A cysteine sits in the middle of a helical face, with small alanines around it and acidic side chains to either side. It belongs to our target, the HicB-like antitoxin of toxin-antitoxin system domain-containing protein from Candidatus Magnetobacterium casensis.

Target sequence: MLLLKILAKQGIIAESRDYKVLMKLDGGEMREVILYPGEDGYWVVECPSLPGCVSQGKTKKEAIKNIKEAISCYIHALEEDNLPVPKEKFEVSVVVI

Starting antibody Fv: VH: EVQLVESGGGLVKPGGSLKLSCAASGFTFKYYNMSWVRQTPEKRLELVAHIEAVTGSTYYPDTVKGRFTISRDNAKNTLYLQMSSLKSEDTAMYYCTRLLVGHIVFVYWGQGTTLTVSS VL: DIVMTQSHKFMSTSVGDRVSITCKASQDIGNNLAWYQQRPGQSPKLLIYSASTRNTGVPDRFTGSGSGTDFTFTISSVQAEDLAVYYCQQDYGGTATFGGGTKLEIK

Computed backbone of the complex, before any changes:
């Protein structure tokens, strides 16, 4: 409960074994991200609502920090080019296969 | 208006080194992934280096890996390509490119700078 | 590597004709395909991405179709300024490779 409370104040609502994390951006917008282990000991993180918005880090904390910046750059670039910004629909589900 | 202006091309002997620069203007440089694409005298197109805006992660095809280094200076709005151990097959027009968001697709191209590697 | 093949290196046409240029990928790339135009003495210009989406400012006469391995680029009514080399390019899986190009000649 204390860790979830701290992460929520930092714009991170929850982190779980299923690696779905709800991100709060600087403008208050919320985005779901998926965090999972990649090759070579790196953590991979992606934002499904923004196609091709992927980042990584050597730690979970670094990967989350990097995807937050990547989402911001992605959205700002779309806005700068007058392209539509896809809306977050909160439809991400993580399932065990 | 998006502008990309390459410079630093020239004639180099095999085994030599050269650094290309690309001056960017008309957009917020730090938001965008950037690449170098070359066109050979036979008119074939090849991606030779790619750099991500956020992580600084780089990609090189095997033909240039270990010899070419892409870098960027966001404070100067400048992309670089450091080339070493140059070979005759590196002779080409080198283009600076800005990528489409979320794709490895080249939306804006400079006019190019020519590298000739010859004895 | 994903090899992109444009089977015709040259094609001849006349102003007003419909022309189609083909591109084949060595594996399934979904819709991750772009088309470029390069006029003589100019840099390449992006026309189509995601197989069928026109880039901003590209005239309606330029269309793209296909998915998987087989892709087609069509000019519905050729203009004199369409004299160029046309390249396909895949952007599947974090890489990019180009086809060899098809030079469109106007009679």
């Amino acid at each position: 409960m204390l860790l979830l409370k701290i992460l929520a104040k930092q714009g991170i609502i929850a982190e779980s074994r299923d690696y779905k994390v709800l991100m709060k951006l600087d403008g208050g917008e919320m985005r779901e991200v998926i965090l999972y282990p990649g090759e070579d000991g790196y953590w991979v993180v992606e934002c499904p609502s923004l196609p091709g918005c992927v980042s990584q880090g050597k730690t979970k904390k670094e990967a989350i920090k990097n995807i937050k910046e990547a989402i911001s750059c992605y959205i700002h670039a779309l806005e700068e080019d007058n392209l539509p910004v896809p809306k977050e629909k909160f439809e991400v589900s993580v399932v065990v296969i | 208006e998006v502008q990309l202006v390459e410079s630093g091309g020239g004639l180099v002997k095999p085994g030599g080194s050269l650094k290309l620069s690309c001056a960017a203007s008309g957009f917020t440089f730090k938001y965008y992934n950037m690449s170098w694409v070359r066109q050979t005298p036979e008119k074939r197109l090849e991606l030779v280096a790619h750099i991500e805006a956020v992580t600084g992660s780089t990609y090189y095809p095997d033909t240039v890996k270990g010899r070419f280094t892409i870098s960027r200076d966001n404070a100067k709005n400048t992309l670089y390509l450091q080339m070493s151990s140059l070979k005759s097959e590196d002779t080409a027009m080198y283009y600076c490119t800005r990528l489409l968001v979320g794709h490895i697709v080249f939306v804006y191209w400079g006019q190019g700078t020519t590298l000739t590697v010859s004895s | 590597d994903i090899v992109m093949t444009q089977s015709h290196k040259f094609m001849s046409t006349s102003v007003g004709d419909r022309v189609s240029i083909t591109c084949k990928a060595s594996q399934d790339i979904g819709n991750n395909l772009a088309w470029y135009q390069q006029r003589p003495g100019q840099s390449p210009k992006l026309l189509i991405y995601s197989a069928s989406t026109r880039n901003t400012g590209v005239p309606d006469r330029f269309t793209g179709s296909g998915s998987g391995t087989d892709f087609t680029f069509t000019i519905s009514s050729v203009q004199a300024e369409d004299l160029a080399v046309y390249y396909c390019q895949q952007d599947y899986g974090g890489t990019a490779t180009f086809g060899g190009g098809t030079k469109l000649e106007i009679k």

Every structure and binding outcome here is a computer prediction, with nothing measured. Antibody residues carry HC or LC for the heavy or light chain and are numbered sequentially along each; residues without a prefix are the target's. Each mutant is made from the incumbent, the best design so far.

## Mutant 1: CDR-H1

HC Y32->L replaces a tyrosine that rests against A77 and E80 and hydrogen-bonds to E80, D81 and the A77 backbone. Placed in the starting design, it shifts predicted binding unfavorably and is dropped. Leucine touches only A77, and HC Y31 loses its own contact there. The missing hydrogen bonds are the likely cost.

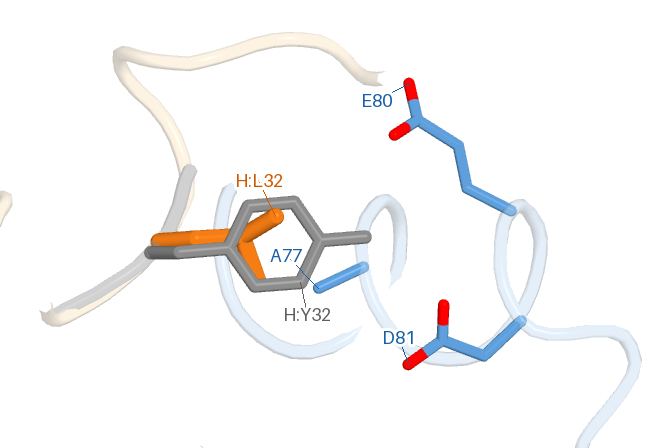
HC Y32->L beside A77, E80 and D81, with the old side chain gray, the new one orange and target residues blue. Throughout, dashed lines are the polar contacts of just the one model drawn; the text counts only contacts that most of the models share.

## Mutant 2: CDR-H3

HC V101->T alters a valine lying against Y74, A77 and L78. The predicted outcome is improved engagement, and this becomes the incumbent. Threonine meets the same residues, so the contacts do not explain the gain; perhaps a hydroxyl suits a partly exposed spot.

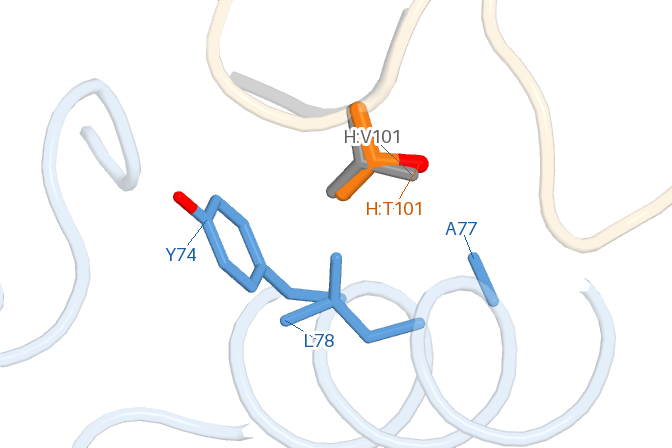
HC V101->T with Y74, A77 and L78, the old binder superposed on the new pose.

## Mutant 3: CDR-H2 and CDR-L1

HC E52->D/LC N32->A shortens two side chains that have no stable target contact. The modelled grip neither tightens nor loosens, and the incumbent stays. Neither replacement engages the target, which probably explains the indifference.

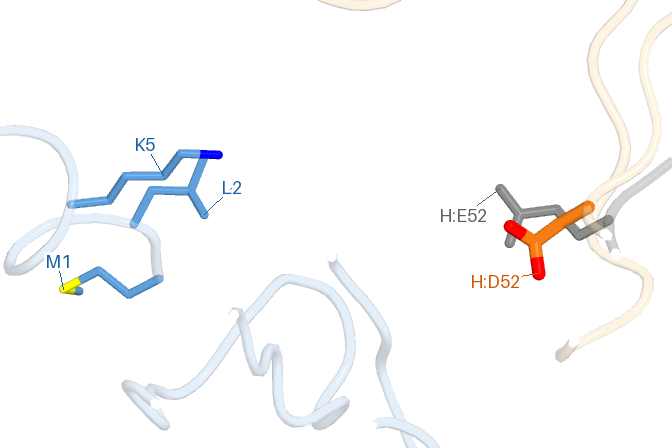
HC E52->D with target M1, L2 and K5.

## Mutant 4: CDR-H2 and CDR-H3

In HC T55->G/HC H103->R, the threonine only grazes target S55 and the histidine has no steady partner. The pair shifts computed binding favorably and is kept. Neither new residue makes a lasting contact, but the pose moves, so the benefit may be indirect.

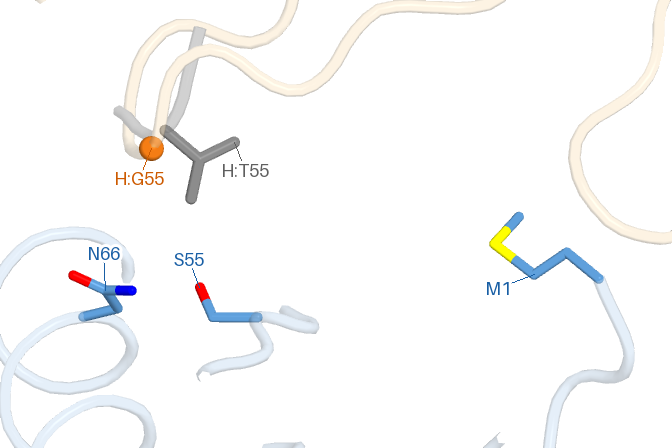
HC T55->G with target M1, S55 and N66.

## Mutant 5: Both chains

HC Y59->T/HC G102->L/LC Y92->S/LC G93->E alters peripheral residues: HC G102 brushes P51, G52 and Y74, LC Y92 brushes K9, and the others have no steady contact. The predicted outcome is a large loss, and the set is dropped. The complex is too uncertain to read contacts from. Leucine may crowd the target's P51 loop, but any of the four could be responsible.

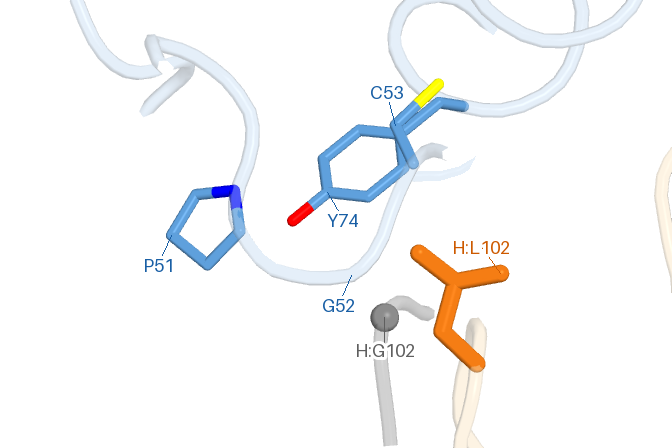
HC G102->L with P51, G52, C53 and Y74.

## Mutant 6: Opposite E80

HC T28->K/HC Y32->N replaces two hydrogen-bond partners of E80, the tyrosine also holding A77 and D81. The modelled grip loosens sharply, so the incumbent stands. No reliable pose emerges. Asparagine, like leucine earlier, probably cannot match the tyrosine's reach, and a positive charge nearby does not rescue it.

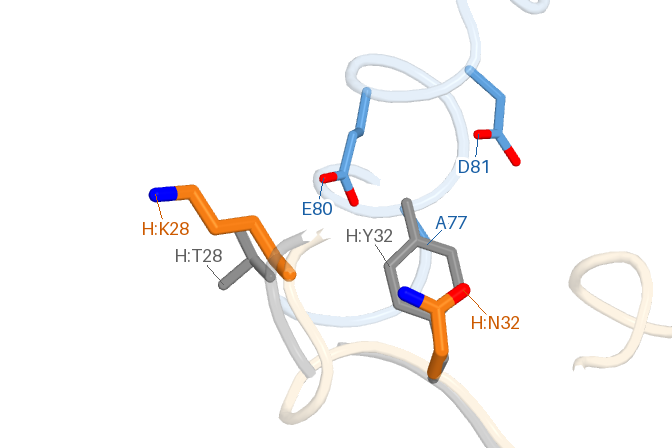
HC T28->K/HC Y32->N with A77, E80 and D81.

## Mutant 7: Around the cysteine

HC Y31->Q/HC V54->S changes a tyrosine lying on C73, H76 and A77 and a valine on E69, A70 and C73. Predicted binding shifts very unfavorably, and both are discarded. Glutamine keeps H76 and A77, while serine keeps only E69, now with a hydrogen bond. HC A53 picks up C73, but HC Y32 loses its bond to the A77 backbone. The new polar contact seems poor payment for the nonpolar packing.

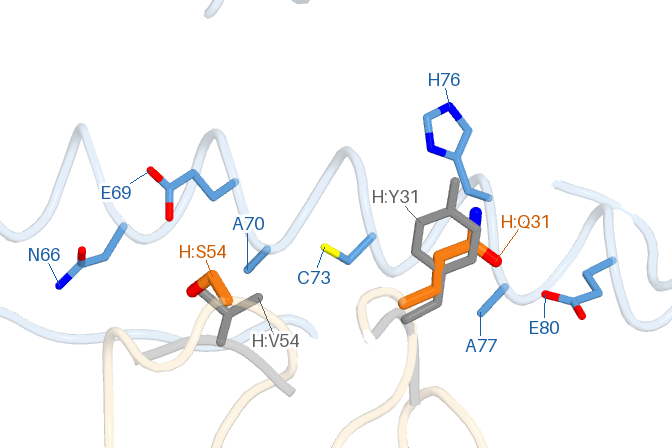
HC Y31->Q/HC V54->S along E69, A70, C73, H76 and A77.

## Mutant 8: Mostly CDR-H3

In HC G55->S/HC T101->M/HC R103->K/HC I104->L, only the threonine has steady contacts, with Y74, A77 and L78. The computed outcome is a heavy loss, and nothing is kept. Methionine gives up L78, HC Y32 lets go of D81, and serine merely grazes target S55. The longer methionine may unsettle this end of the site, though it is not tested alone.

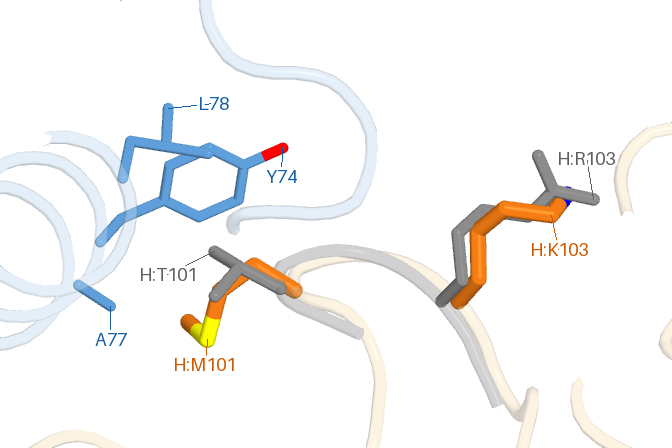
HC T101->M/HC R103->K with Y74, A77 and L78.

## Mutant 9: Beside the strand

HC S57->L/HC V105->I enlarges a serine that just reaches Q56 and a valine with no stable contact. The predicted grip tightens, giving a new incumbent. Leucine lies against Q56 on the target's strand, while isoleucine stays out of the interface, making the added packing the likelier cause.

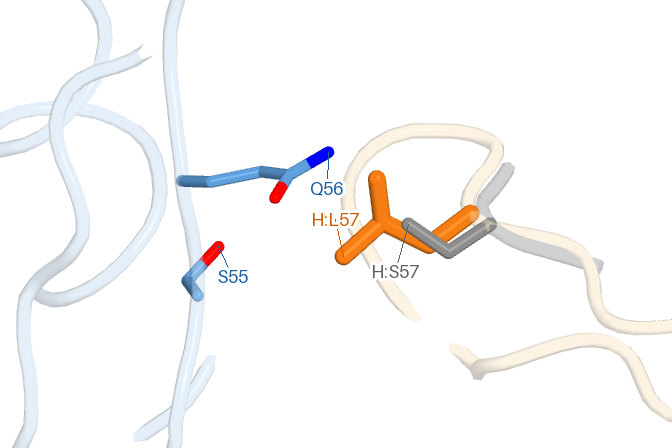
HC S57->L beside target S55 and Q56.

## Mutant 10: Rings and hydroxyls

HC F27->V/HC Y31->F/HC Y32->F/HC T101->I changes a phenylalanine grazing E80 and three hydroxyl-bearing residues that cover the helix from C73 to D81. The set shifts predicted binding unfavorably and is dropped. Packing survives, and isoleucine adds D81, but HC F32 makes none of the tyrosine's hydrogen bonds. As in mutant 1, their loss is the natural suspect.

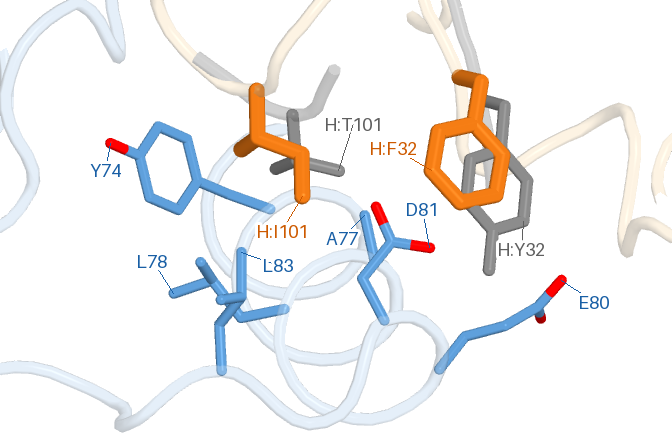
HC Y32->F/HC T101->I with Y74, A77, L78, E80 and D81.

## Mutant 11: CDR-H2 and CDR-L2

In HC E52->D/HC V54->I/HC G56->L/LC T53->S, the valine contacts N66, E69, A70 and C73, the glutamate skims target V54, and the others have no steady partner. The predicted outcome is an improvement, and all four carry forward. Isoleucine retains only E69, but the new leucine spans Q56 and N66; aspartate and serine make no stable contact. Bridging strand and helix plausibly supplies the gain.

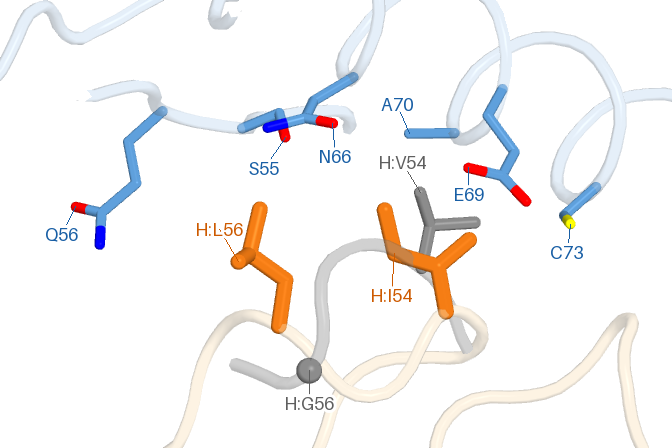
HC V54->I/HC G56->L with Q56, N66, E69, A70 and C73.

## Mutant 12: Four reversions

HC I54->V/HC L57->S/HC T101->V/LC S53->T restores starting residues. Beforehand, isoleucine touches E69, leucine target V54 and Q56, and threonine Y74 and L78, while serine is free. The modelled grip loosens, and the incumbent holds. HC V101 regains A77, but HC S57 only skims the strand, so lost packing there probably contributes.

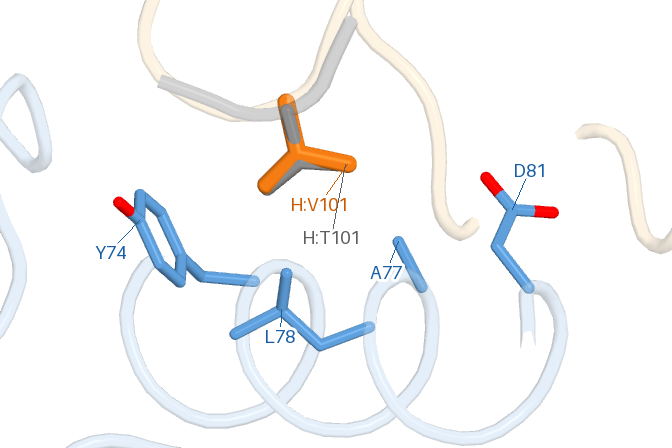
HC T101->V with Y74, A77, L78 and D81.

## Mutant 13: Two tyrosines

HC Y31->N/LC Y92->F replaces one tyrosine resting on H76 and A77 and another with no steady contact. The pair leaves predicted binding about where it was and is not adopted. Asparagine contacts C73 and A77, and HC Y32 loses its hydrogen bond to E80. Apparently neither that bond nor the HC Y31 ring is indispensable here.

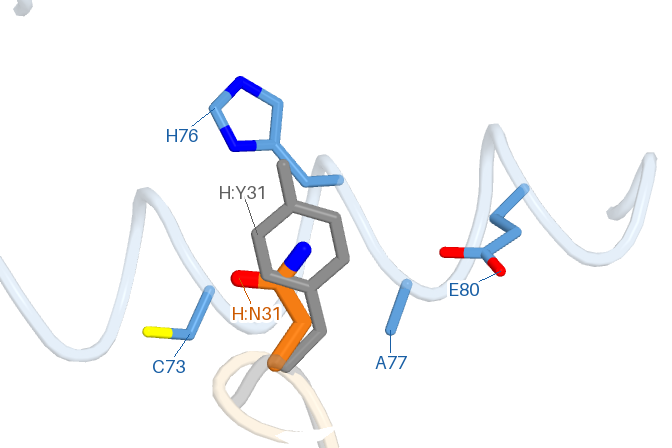
HC Y31->N with C73, H76, A77 and E80.

## Mutant 14: The leucine pair

HC L56->G/HC L57->E removes the leucines covering target V54, Q56 and N66. The computed outcome is a loss of engagement, so both leucines stay. Glycine holds nothing, while glutamate contacts and hydrogen-bonds to Q56. Again, a new hydrogen bond appears not to repay lost packing.

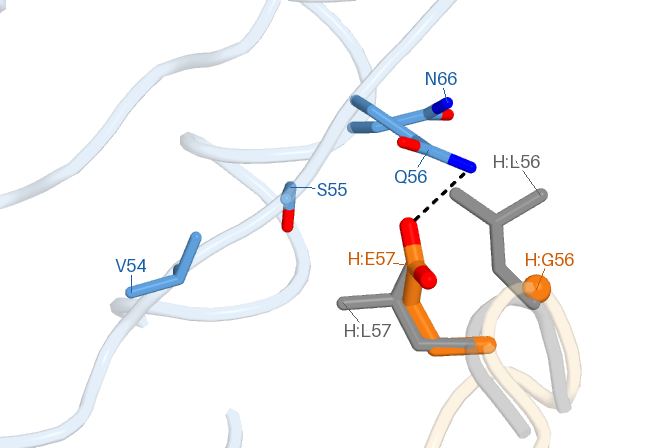
HC L56->G/HC L57->E with target V54, S55, Q56 and N66.

## Mutant 15: Two reversions

HC I54->V/HC L57->S repeats half of mutant 12, at the residues touching E69 and target V54 and Q56. The predicted grip loosens, and the pair is dropped. Valine still meets E69, whereas serine leaves the strand, which points to the leucine as the more important residue.

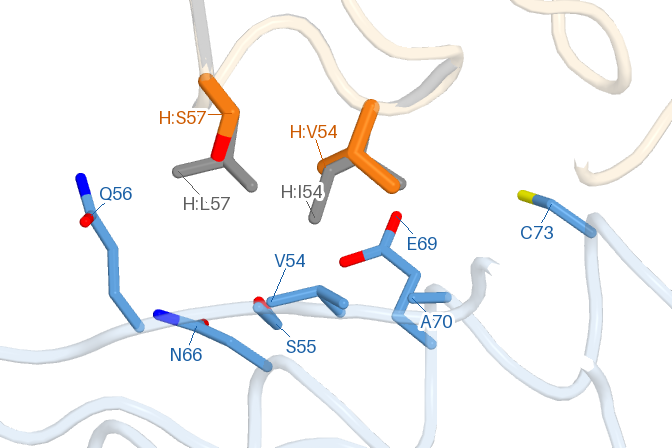
HC I54->V/HC L57->S with target V54, Q56, N66 and E69.

## Mutant 16: CDR-L3

LC Y92->F alone alters a tyrosine with no stable target contact. It leaves computed binding essentially unchanged and is not kept. Phenylalanine is equally unengaged, and the result suggests that HC Y31->N in mutant 13 is also roughly neutral.

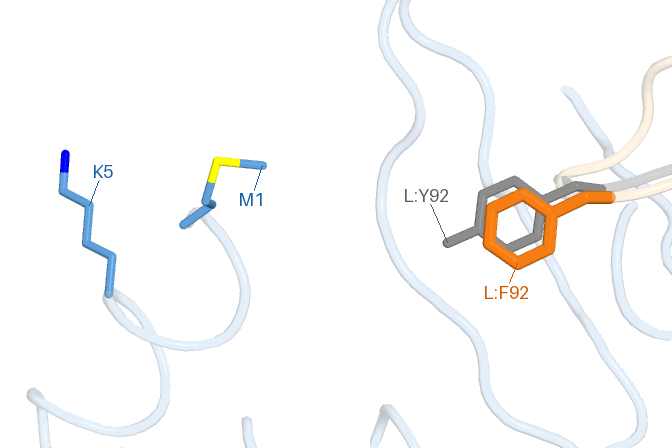
LC Y92->F with target M1 and K5.

## Mutant 17: Two aromatics

HC L57->F/HC G102->H replaces the leucine on target V54 and Q56 and the glycine brushing P51, G52 and Y74. The predicted outcome is a large loss, and neither is kept. Phenylalanine trades target V54 for S55, histidine lies against P51 and Y74, and HC I54 gains A70. These contacts do not explain the drop, but mutant 5 also enlarges HC G102, hinting that space there is tight.

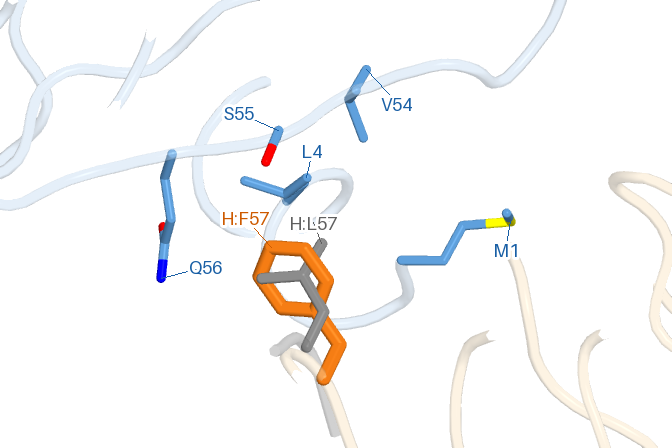
HC L57->F with target M1, L4, V54, S55 and Q56.

## What the target wants

The best design is mutant 11, with a confidently modelled interface and far better predicted binding than the start. It carries HC E52->D/HC V54->I/HC T55->G/HC G56->L/HC S57->L/HC V101->T/HC H103->R/HC V105->I/LC T53->S.

Final sequence: VH: EVQLVESGGGLVKPGGSLKLSCAASGFTFKYYNMSWVRQTPEKRLELVAHIDAIGLLTYYPDTVKGRFTISRDNAKNTLYLQMSSLKSEDTAMYYCTRLLTGRIIFVYWGQGTTLTVSS VL: DIVMTQSHKFMSTSVGDRVSITCKASQDIGNNLAWYQQRPGQSPKLLIYSASSRNTGVPDRFTGSGSGTDFTFTISSVQAEDLAVYYCQQDYGGTATFGGGTKLEIK

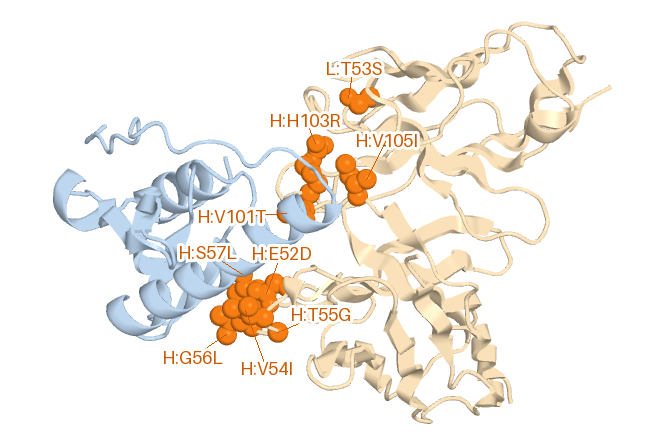
The whole final complex, target pale blue and binder pale orange, with side chains that differ from the start as orange spheres.

The predictions favor a heavy-chain interface with a polar end and a nonpolar end. At the acidic end of the helix, HC T28 hydrogen-bonds to E80, HC R98 forms a salt bridge with D81, and HC Y32 appears to need both its ring and its hydroxyl. Next door, Y74 and L78 prefer the compact HC T101 to valine. At the other end, aliphatic side chains are favored: valine or isoleucine at HC 54 against E69, and leucines at HC 56 and HC 57 over target V54, Q56 and N66.

HC 31 and LC 92 tolerate some change. The predictions argue against trading CDR-H2 packing for isolated hydrogen bonds, enlarging HC T101, or putting bulk in place of HC G102, though each of these warnings rests on mutations made in combination.